# Side-chain requirements of a nanobody designed against RecX

The starting design was a nanobody (VHH) modelled against a largely helical, arginine-rich surface of the regulatory protein RecX from Chloroflexota. All structures and outcomes described here are computational predictions, and none has been tested by experiment.

Target sequence: MAAAYAAAFLRFMQEITALTRQKRNPDRVNVFLDGEFAFGLAEISAARLRVGQSVSPDDIAVLQQEDTLEKAKQSAFRYISYRPRSIAEVERNLRGKSYDELVITQVVTRLQELQLLDDLSFTQFWVEQRETFKPRSALALRQELMQKGVARDIIDEALADVDETAVAHKAAAMRVNRWQHLPEDQFRKKMGGYLQRRGFNYAVIREITDELWENLSHDH

Starting nanobody: DVQLVESGGGLVQAGGSLRLSCAASGFTVSDDNMYWGRQAPGKGREWVSGINDGGGATAYASSVKGRFTISRDNAKNTLYLQMNNLKPEDTALYYCAKGEIGEDDEIYWGQGTQVTVSS

A model of the two together, with the target as the first chain:
């Protein structure tokens, strides 16, 4: 009876026979069980293991689940390092890498706890970047932020102080030198179409193009 | 074809200065939004600074604001990054880029130039 229990128990256990750091990724360790490669782990997880240690199938499953979560966290840290991200952007990015919803929720919660993921901060970044590099109407900006999953009250607050005419002037300044030599009708068509594609309404477009043309006419 | 070639990197002591250059070909730098990004060893890439097309407006990541200055020389078709008061955490491979910062797949990156800041 006792010998049969001991033999059955040993059949389910494997021995860690090597722990070797990966050459291409020194933060990762290869785990060898019973002389053969079994799986990789993050170095911090592998630091709690030693050569000669016995592990059960349940121990292996726990180690692999912890490693999946660590990989997902590191993937998300890398994704947000480039620029501020919305919560929805991070969720979609992890989902595209086939992480399950429980893992995604844990990662997002952790990033929020670290104050590295915040839709208010993301929205402030997005509005500033658009105004500098791709000026668009407030309506177009609202639609972009909604597509990024930002809550309406955050969008409303961020856009409350936007000066639509000032933004339209910024957009026009990026193109006026290309078209300033055209006859009036051609200038208005080119500039008007451009501002329309940036989302500005007719009243704003008319105001901007009238002002720009008047300035060009007085420079004779 | 579009080409972005960075230069001017090197080893510098903390508190020092460097000026990076990005020679562009296949397009005119003033016709596009241009950026600098950086990537420290084992880290993700970080947006650093940008200059818009046509208007001359600039923006900076908070970690470099007041220390770094982006500029361009349209006659030489070249983008610059003046880096002052360098810190060890500024150590990275620095890339110039063109495209749309908010749309990750619309950015064309150069090969990069190494900056190493020693204490």
């Amino acid at each position: 009876m006792a010998a049969a229990y001991a033999a059955a128990f040993l059949r389910f256990m494997q021995e860690i026979t090597a722990l070797t750091r990966q050459k291409r990724n020194p933060d990762r360790v290869n785990v060898f069980l019973d002389g053969e490669f079994a799986f990789g782990l993050a170095e911090i997880s592998a630091a709690r293991l030693r050569v000669g240690q016995s592990v059960s199938p349940d121990d292996i499953a726990v180690l692999q689940q912890e490693d999946t979560l660590e990989k997902a966290k590191q993937s998300a840290f890398r994704y947000i390092s480039y620029r501020p991200r919305s919560i929805a952007e991070v969720e979609r990015n992890l989902r595209g890498k086939s992480y399950d919803e429980l893992v995604i929720t844990q990662v997002v919660t952790r990033l929020q706890e670290l104050q590295l993921l915040d839709d208010l901060s993301f929205t402030q970044f997005w509005v500033e970047q658009r105004e500098t590099f791709k000026p668009r109407s407030a309506l177009a900006l609202r639609q972009e932020l909604m597509q990024k999953g930002v809550a309406r009250d955050i969008i409303d607050e961020a856009l409350a102080d936007v000066d639509e005419t000032a933004v339209a002037h910024k957009a026009a300044a990026m193109r006026v030198n290309r078209w300033q030599h055209l006859p009036e009708d051609q200038f208005r068509k080119k500039m008007g179409g451009y501002l329309q594609r940036r989302g500005f309404n007719y009243a704003v477009i008319r105001e901007i193009t009238d002002e720009l043309w008047e300035n060009l006419s007085h420079d004779h | 074809d579009v080409q972005l070639v960075e230069s001017g990197g090197g080893l510098v002591q903390a508190g020092g200065s460097l000026r990076l250059s990005c020679a562009a070909s296949g397009f005119t730098v003033s016709d596009d939004n241009m950026y600098w990004g950086r990537q420290a060893p084992g880290k993700g890439r970080e947006w650093v600074s940008g200059i818009n097309d046509g208007g001359g407006a600039t923006a900076y990541a908070s970690s470099v604001k007041g220390r770094f200055t982006i500029s361009r020389d349209n006659a030489k078709n070249t983008l610059y990054l003046q880096m002052n008061n360098l810190k060890p955490e500024d150590t990275a491979l620095y890339y110039c880029a063109k495209g749309e910062i908010g749309e990750d797949d619309e950015i064309y990156w150069g090969q990069g130039t190494q900056v190493t800041v020693s204490s």

Residues are numbered sequentially along each chain, not by an antibody scheme. Nanobody residues N33 and Y35 of CDR1 and N52 and A59 of CDR2 gathered around target F133, with the asparagines also hydrogen bonding to the target backbone. Framework residues R45, W47 and W109 met target Y82, as did I101 and I107 of CDR3. The acidic CDR3 residues paired with target R83, R85 and R130, while D53 of CDR2 reached target R175.

Each mutant was made from the best nanobody so far, termed the incumbent, and compared with it.

## 1. E103D

This mutation shortened a CDR3 glutamate that formed a salt bridge with target R130. The mutant ranked about level with the starting design and was not retained. D103 paired with target R130 and K134 but lay near the like charge of target E144, and nanobody I107 lost its packing against target Y82. These gains and costs may have cancelled.

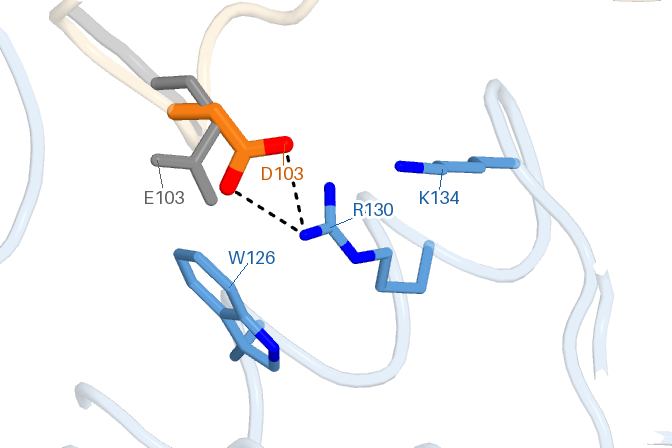
E103D beside target W126, R130 and K134, with the old side chain in gray, the new one in orange and target residues in blue. Here and below, any dashes link polar atoms that lie close in one sampled model; a bond that most other predictions lack is treated as absent in the text.

## 2. E100D

The same shortening was applied to CDR3 residue E100, another partner of target R130. It was predicted to improve binding, and the mutant became the incumbent. D100 bridged to target K134 as well as R130. A better fit to this basic pair probably outweighed the contacts lost elsewhere, which included the salt bridge from nanobody D104 to target R83.

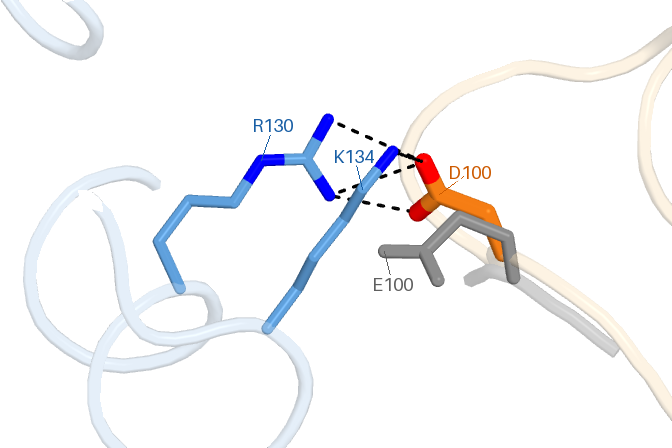
E100D with target R130 and K134.

## 3. G55V

In CDR2, valine replaced a glycine that made no persistent contact with RecX. The mutant scored above the incumbent and took its place. V55 rested against target A173, suggesting that a small hydrophobic side chain could exploit helix surface that glycine had left uncovered.

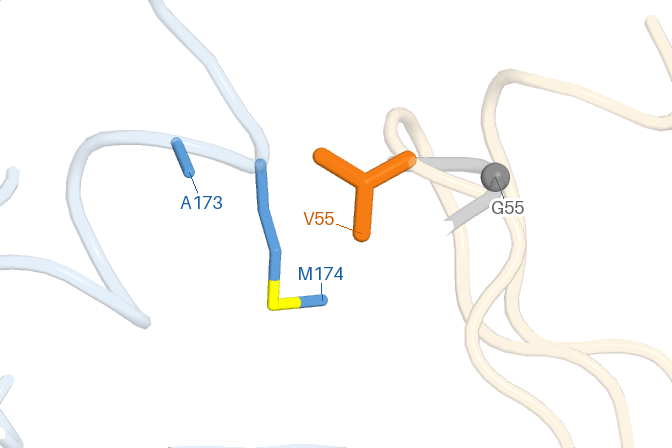
G55V with target A173 and M174.

## 4. D104E

CDR3 residue D104, salt-bridged to target R85, was lengthened by a methylene group. Predicted affinity was essentially unchanged, so the aspartate stayed. E104 preserved the bridge and added packing against target Y82, perhaps offset by the loss of the bridge between nanobody E103 and target R130. The backbone hydrogen bond of nanobody I101 also moved from target R83 to Y82.

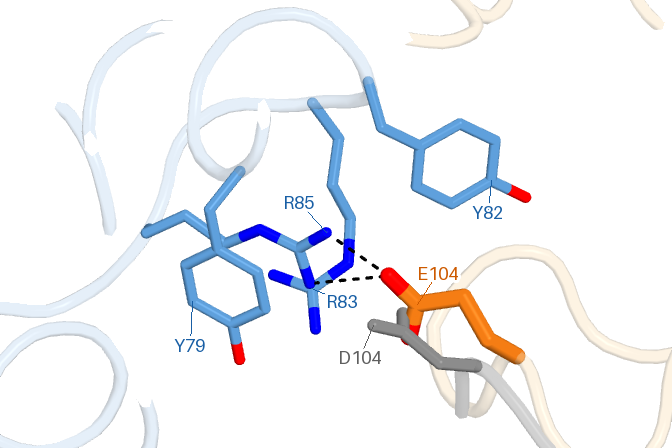
D104E among target Y79, Y82, R83 and R85.

## 5. D104Y

Here the aspartate paired with target R85 was exchanged for an uncharged aromatic residue. The mutant ranked lower and was discarded. Y104 lay against target Y82 without a salt bridge, and nanobody E103 again parted from target R130. Since D104E had shared both the packing and the E103 loss without penalty, the missing charge opposite R85 was the likeliest cause.

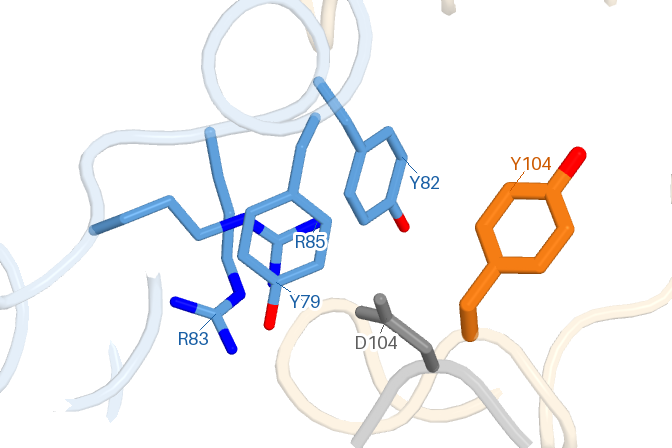
D104Y among target Y79, Y82, R83 and R85.

## 6. V29I

V29 of CDR1, which had no stable contact with the target, was enlarged to isoleucine. The ranking hardly moved, and the incumbent stood. I29 did not engage RecX either, so the added carbon presumably had nothing to contribute to the interface.

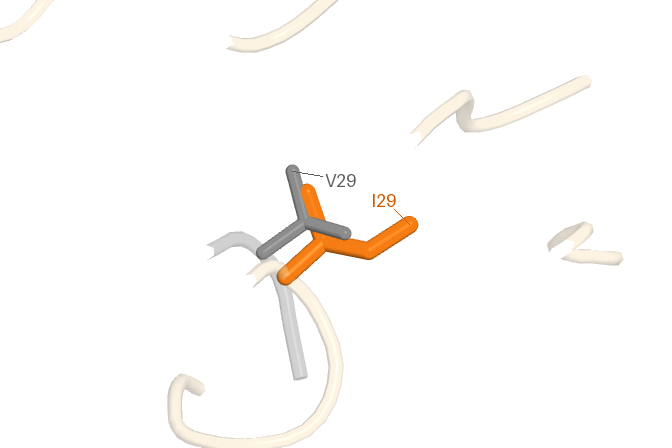
V29I, with no target residue near enough to be drawn.

## 7. D53E

This mutation extended the CDR2 aspartate that paired with target R175. Predicted affinity rose, and D53E joined E100D and G55V in the incumbent. E53 formed salt bridges with target R175 and R178 while packing along M174 and R175. Nearby, nanobody D31 gained packing against target R178, and nanobody V55 against target M174. The longer side chain appeared to span the arginines and help seat the neighbouring loops on this helix.

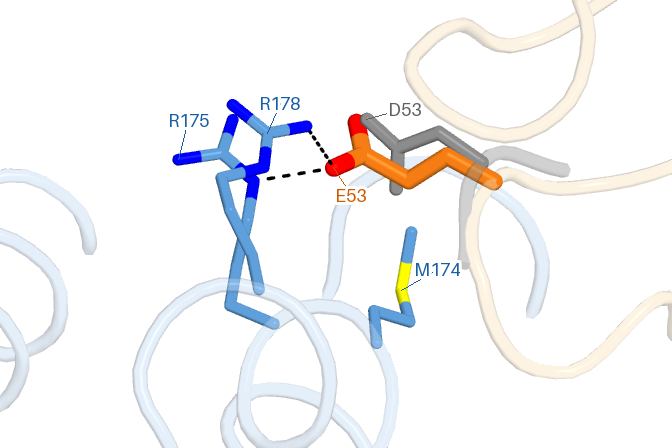
D53E with target M174, R175 and R178.

## 8. G102E

Glutamate was introduced at CDR3 residue G102, whose backbone hydrogen bonded to target R83. The mutant scored below the incumbent and was dropped. E102 kept that bond, packed against target W126, Q129 and R130, and formed a salt bridge with R130. However, nanobody I101 lost its contacts with target R83 and Q129, and nanobody W47 its packing against target Y82. Making room for the side chain may have disturbed more than the new contacts repaid.

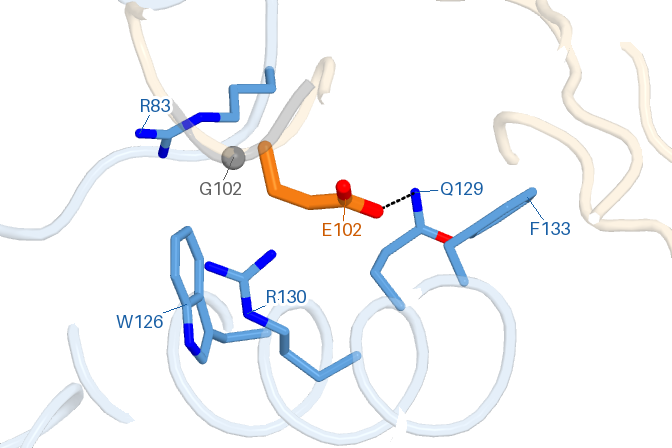
G102E among target R83, W126, Q129, R130 and F133.

## 9. G54V

G54 of CDR2, which only grazed target M174, was changed to valine. This was predicted to impair binding, and the glycine was kept. V54 packed against M174, but nanobody D31 lost its hold on target R178 and nanobody E53 no longer lay along target R175. The branched residue probably altered the shape or seating of the loop at the expense of these contacts.

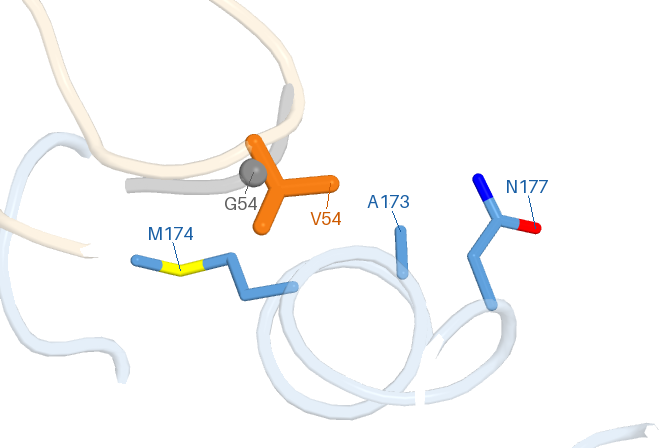
G54V with target A173, M174 and N177.

## 10. D31E

CDR1 residue D31, which lay against target R178 and hydrogen bonded to it through the main chain, was lengthened to glutamate. The mutant scored on a par with the incumbent and was not adopted. E31 made the same contacts, consistent with an interaction that depended little on side-chain length.

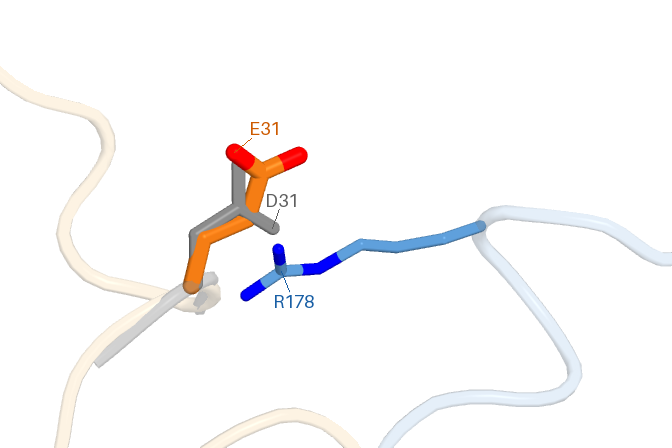
D31E beside target R178.

## 11. V55G

Nanobody V55, by now in contact with target A173 and M174, was returned to glycine. Predicted affinity fell, so the valine remained. G55 made no lasting contact with the target and no other contact changed, which supported the inference that the valine contributed through its own hydrophobic packing.

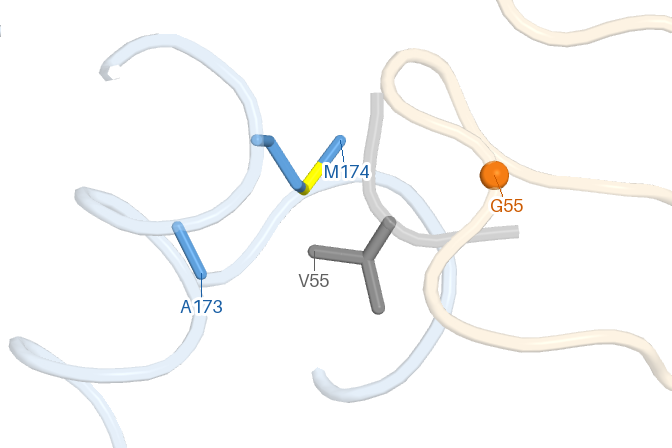
V55G with target A173 and M174.

## 12. N52F

Phenylalanine replaced CDR2 residue N52, which hydrogen bonded to the backbone of target T132 and packed against target F133 and M174. The mutant ranked far lower and was rejected. It could not be placed reliably on RecX, so no new contacts could be assigned. Loss of the hydrogen-bonding amide and crowding by the ring were both plausible explanations.

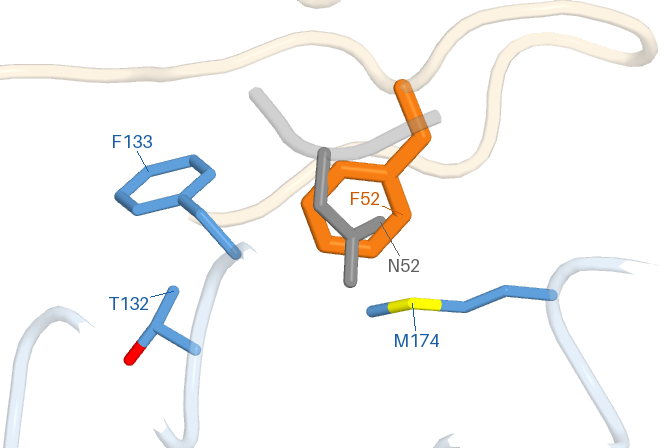
N52F with target T132, F133 and M174.

## 13. A57V

A57 of CDR2, in marginal contact with target T132 and F133, was enlarged to valine. No appreciable change in binding was predicted, and the alanine stayed. V57 settled against T132, while nanobody W47 lost its packing against target Y82, possibly an even exchange.

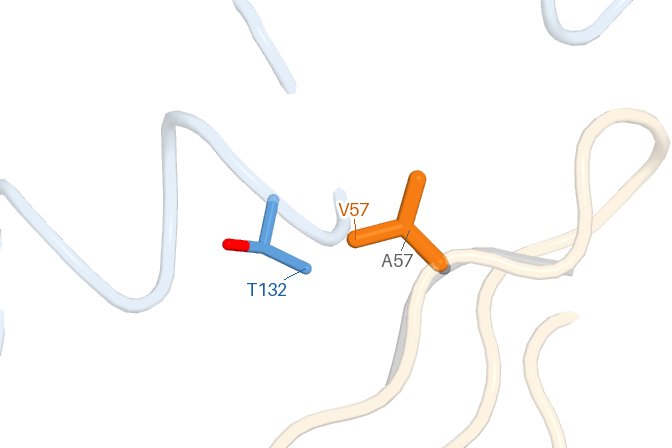
A57V beside target T132.

## 14. I101F

An aromatic ring was substituted at CDR3 residue I101, which packed against target Y82 and Q129 and made a backbone hydrogen bond to target R83. The mutant ranked alongside the incumbent without displacing it. F101 touched target Y82, R83, F125 and Q129, and its backbone bond shifted to Y82. The site seemed to accept either hydrophobic residue, with no evident reward for broader contact.

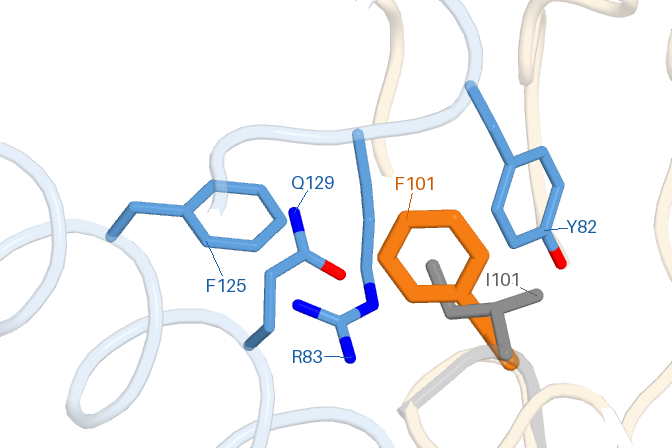
I101F among target Y82, R83, F125 and Q129.

## 15. Y35A

This mutation removed the CDR1 tyrosine ring that rested on target F133. Predicted affinity held roughly steady, and the incumbent was retained. A35 no longer engaged the target, but the CDR3 contacts rearranged. Nanobody E103 took over from D100 as the partner of target K134, and target R83 gained contacts with nanobody I101 and D104 while losing its bond to G102. These shifts may have compensated, or the ring may have contributed little.

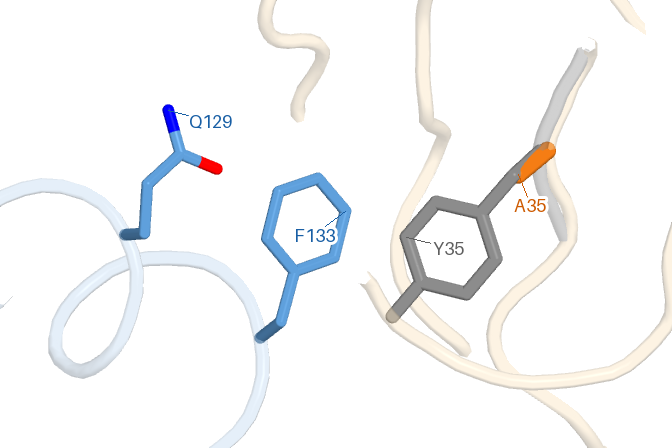
Y35A with target Q129 and F133.

## 16. N52L

Nanobody N52, bonded to the backbone of target T132 and lying against F133 and M174, was replaced by leucine, a nonpolar residue of similar size. The mutant scored far below the incumbent and was set aside. L52 kept the packing but lost the hydrogen bond. The backbone bonds from framework R45 and W47 to the target S81–Y82 segment also disappeared, although R45 gained packing against Y82. Together with N52F, this suggested that the polar amide mattered more than size and helped to position the whole nanobody.

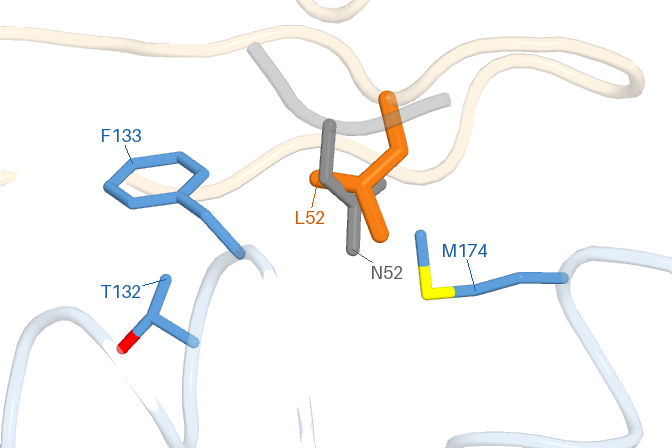
N52L with target T132, F133 and M174.

## 17. I107W

CDR3 residue I107, which only brushed target Y82 in the incumbent, was changed to tryptophan. The mutant ranked lower and was not kept. W107 found no stable partner on RecX, and nanobody I101, E103 and W109 lost contacts with target Q129, R130 and Y82, respectively. The bulky indole probably disturbed the placement of CDR3.

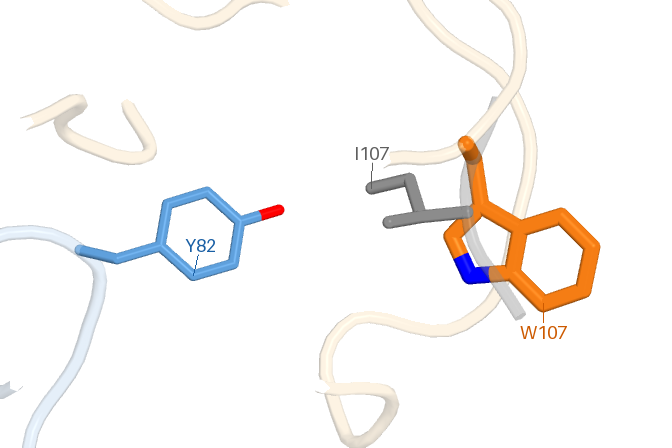
I107W beside target Y82.

## The resulting design and the preferences of RecX

The best design was the mutant from step 7, E100D/G55V/D53E. It ranked far higher than the starting nanobody, and its interface was predicted with confidence.

Final nanobody: DVQLVESGGGLVQAGGSLRLSCAASGFTVSDDNMYWGRQAPGKGREWVSGINEGVGATAYASSVKGRFTISRDNAKNTLYLQMNNLKPEDTALYYCAKGDIGEDDEIYWGQGTQVTVSS

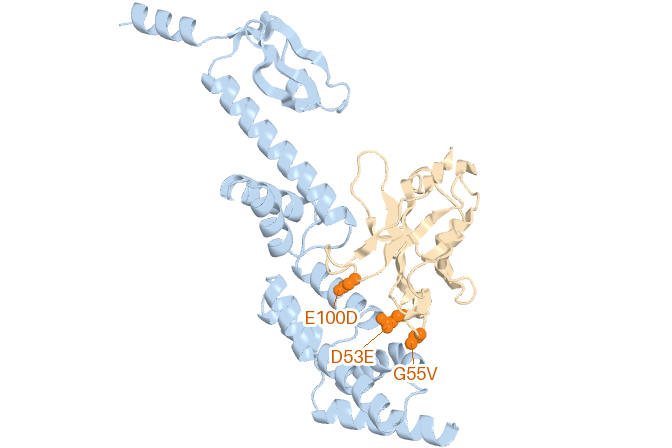
The final complex, with RecX in pale blue, the nanobody in pale orange and the side chains of E100D/G55V/D53E as orange spheres.

The predictions favoured a binder anchored around target F133 and Y82. Near F133, they called for asparagine at nanobody position 52, where both nonpolar replacements were heavily penalised, whereas the ring of nanobody Y35 was dispensable. Y82 was held by framework R45, W47 and W109 and by a hydrophobic residue, isoleucine or phenylalanine, at position 101. Those framework residues, like nanobody N33 and A59 beside F133, were never varied, so their importance was inferred from contacts alone.

Around these anchors, the models preferred acidic side chains matched in length to the target's basic residues: glutamate at 53 for target R175 and R178, and aspartate at 100 for target R130 and K134. Either acid served at 103, facing target R130, and at 104, facing target R85. A small hydrophobic residue, valine, was favoured at 55 to cover target A173 and M174.

The predictions argued against removing the amide at nanobody position 52 or the charge at 104, and against added bulk at G54, G102 or I107. At the glycines in particular, the larger residues tried made new contacts but cost established ones, so a side chain was best added where, as at 55, it left its neighbours' contacts intact.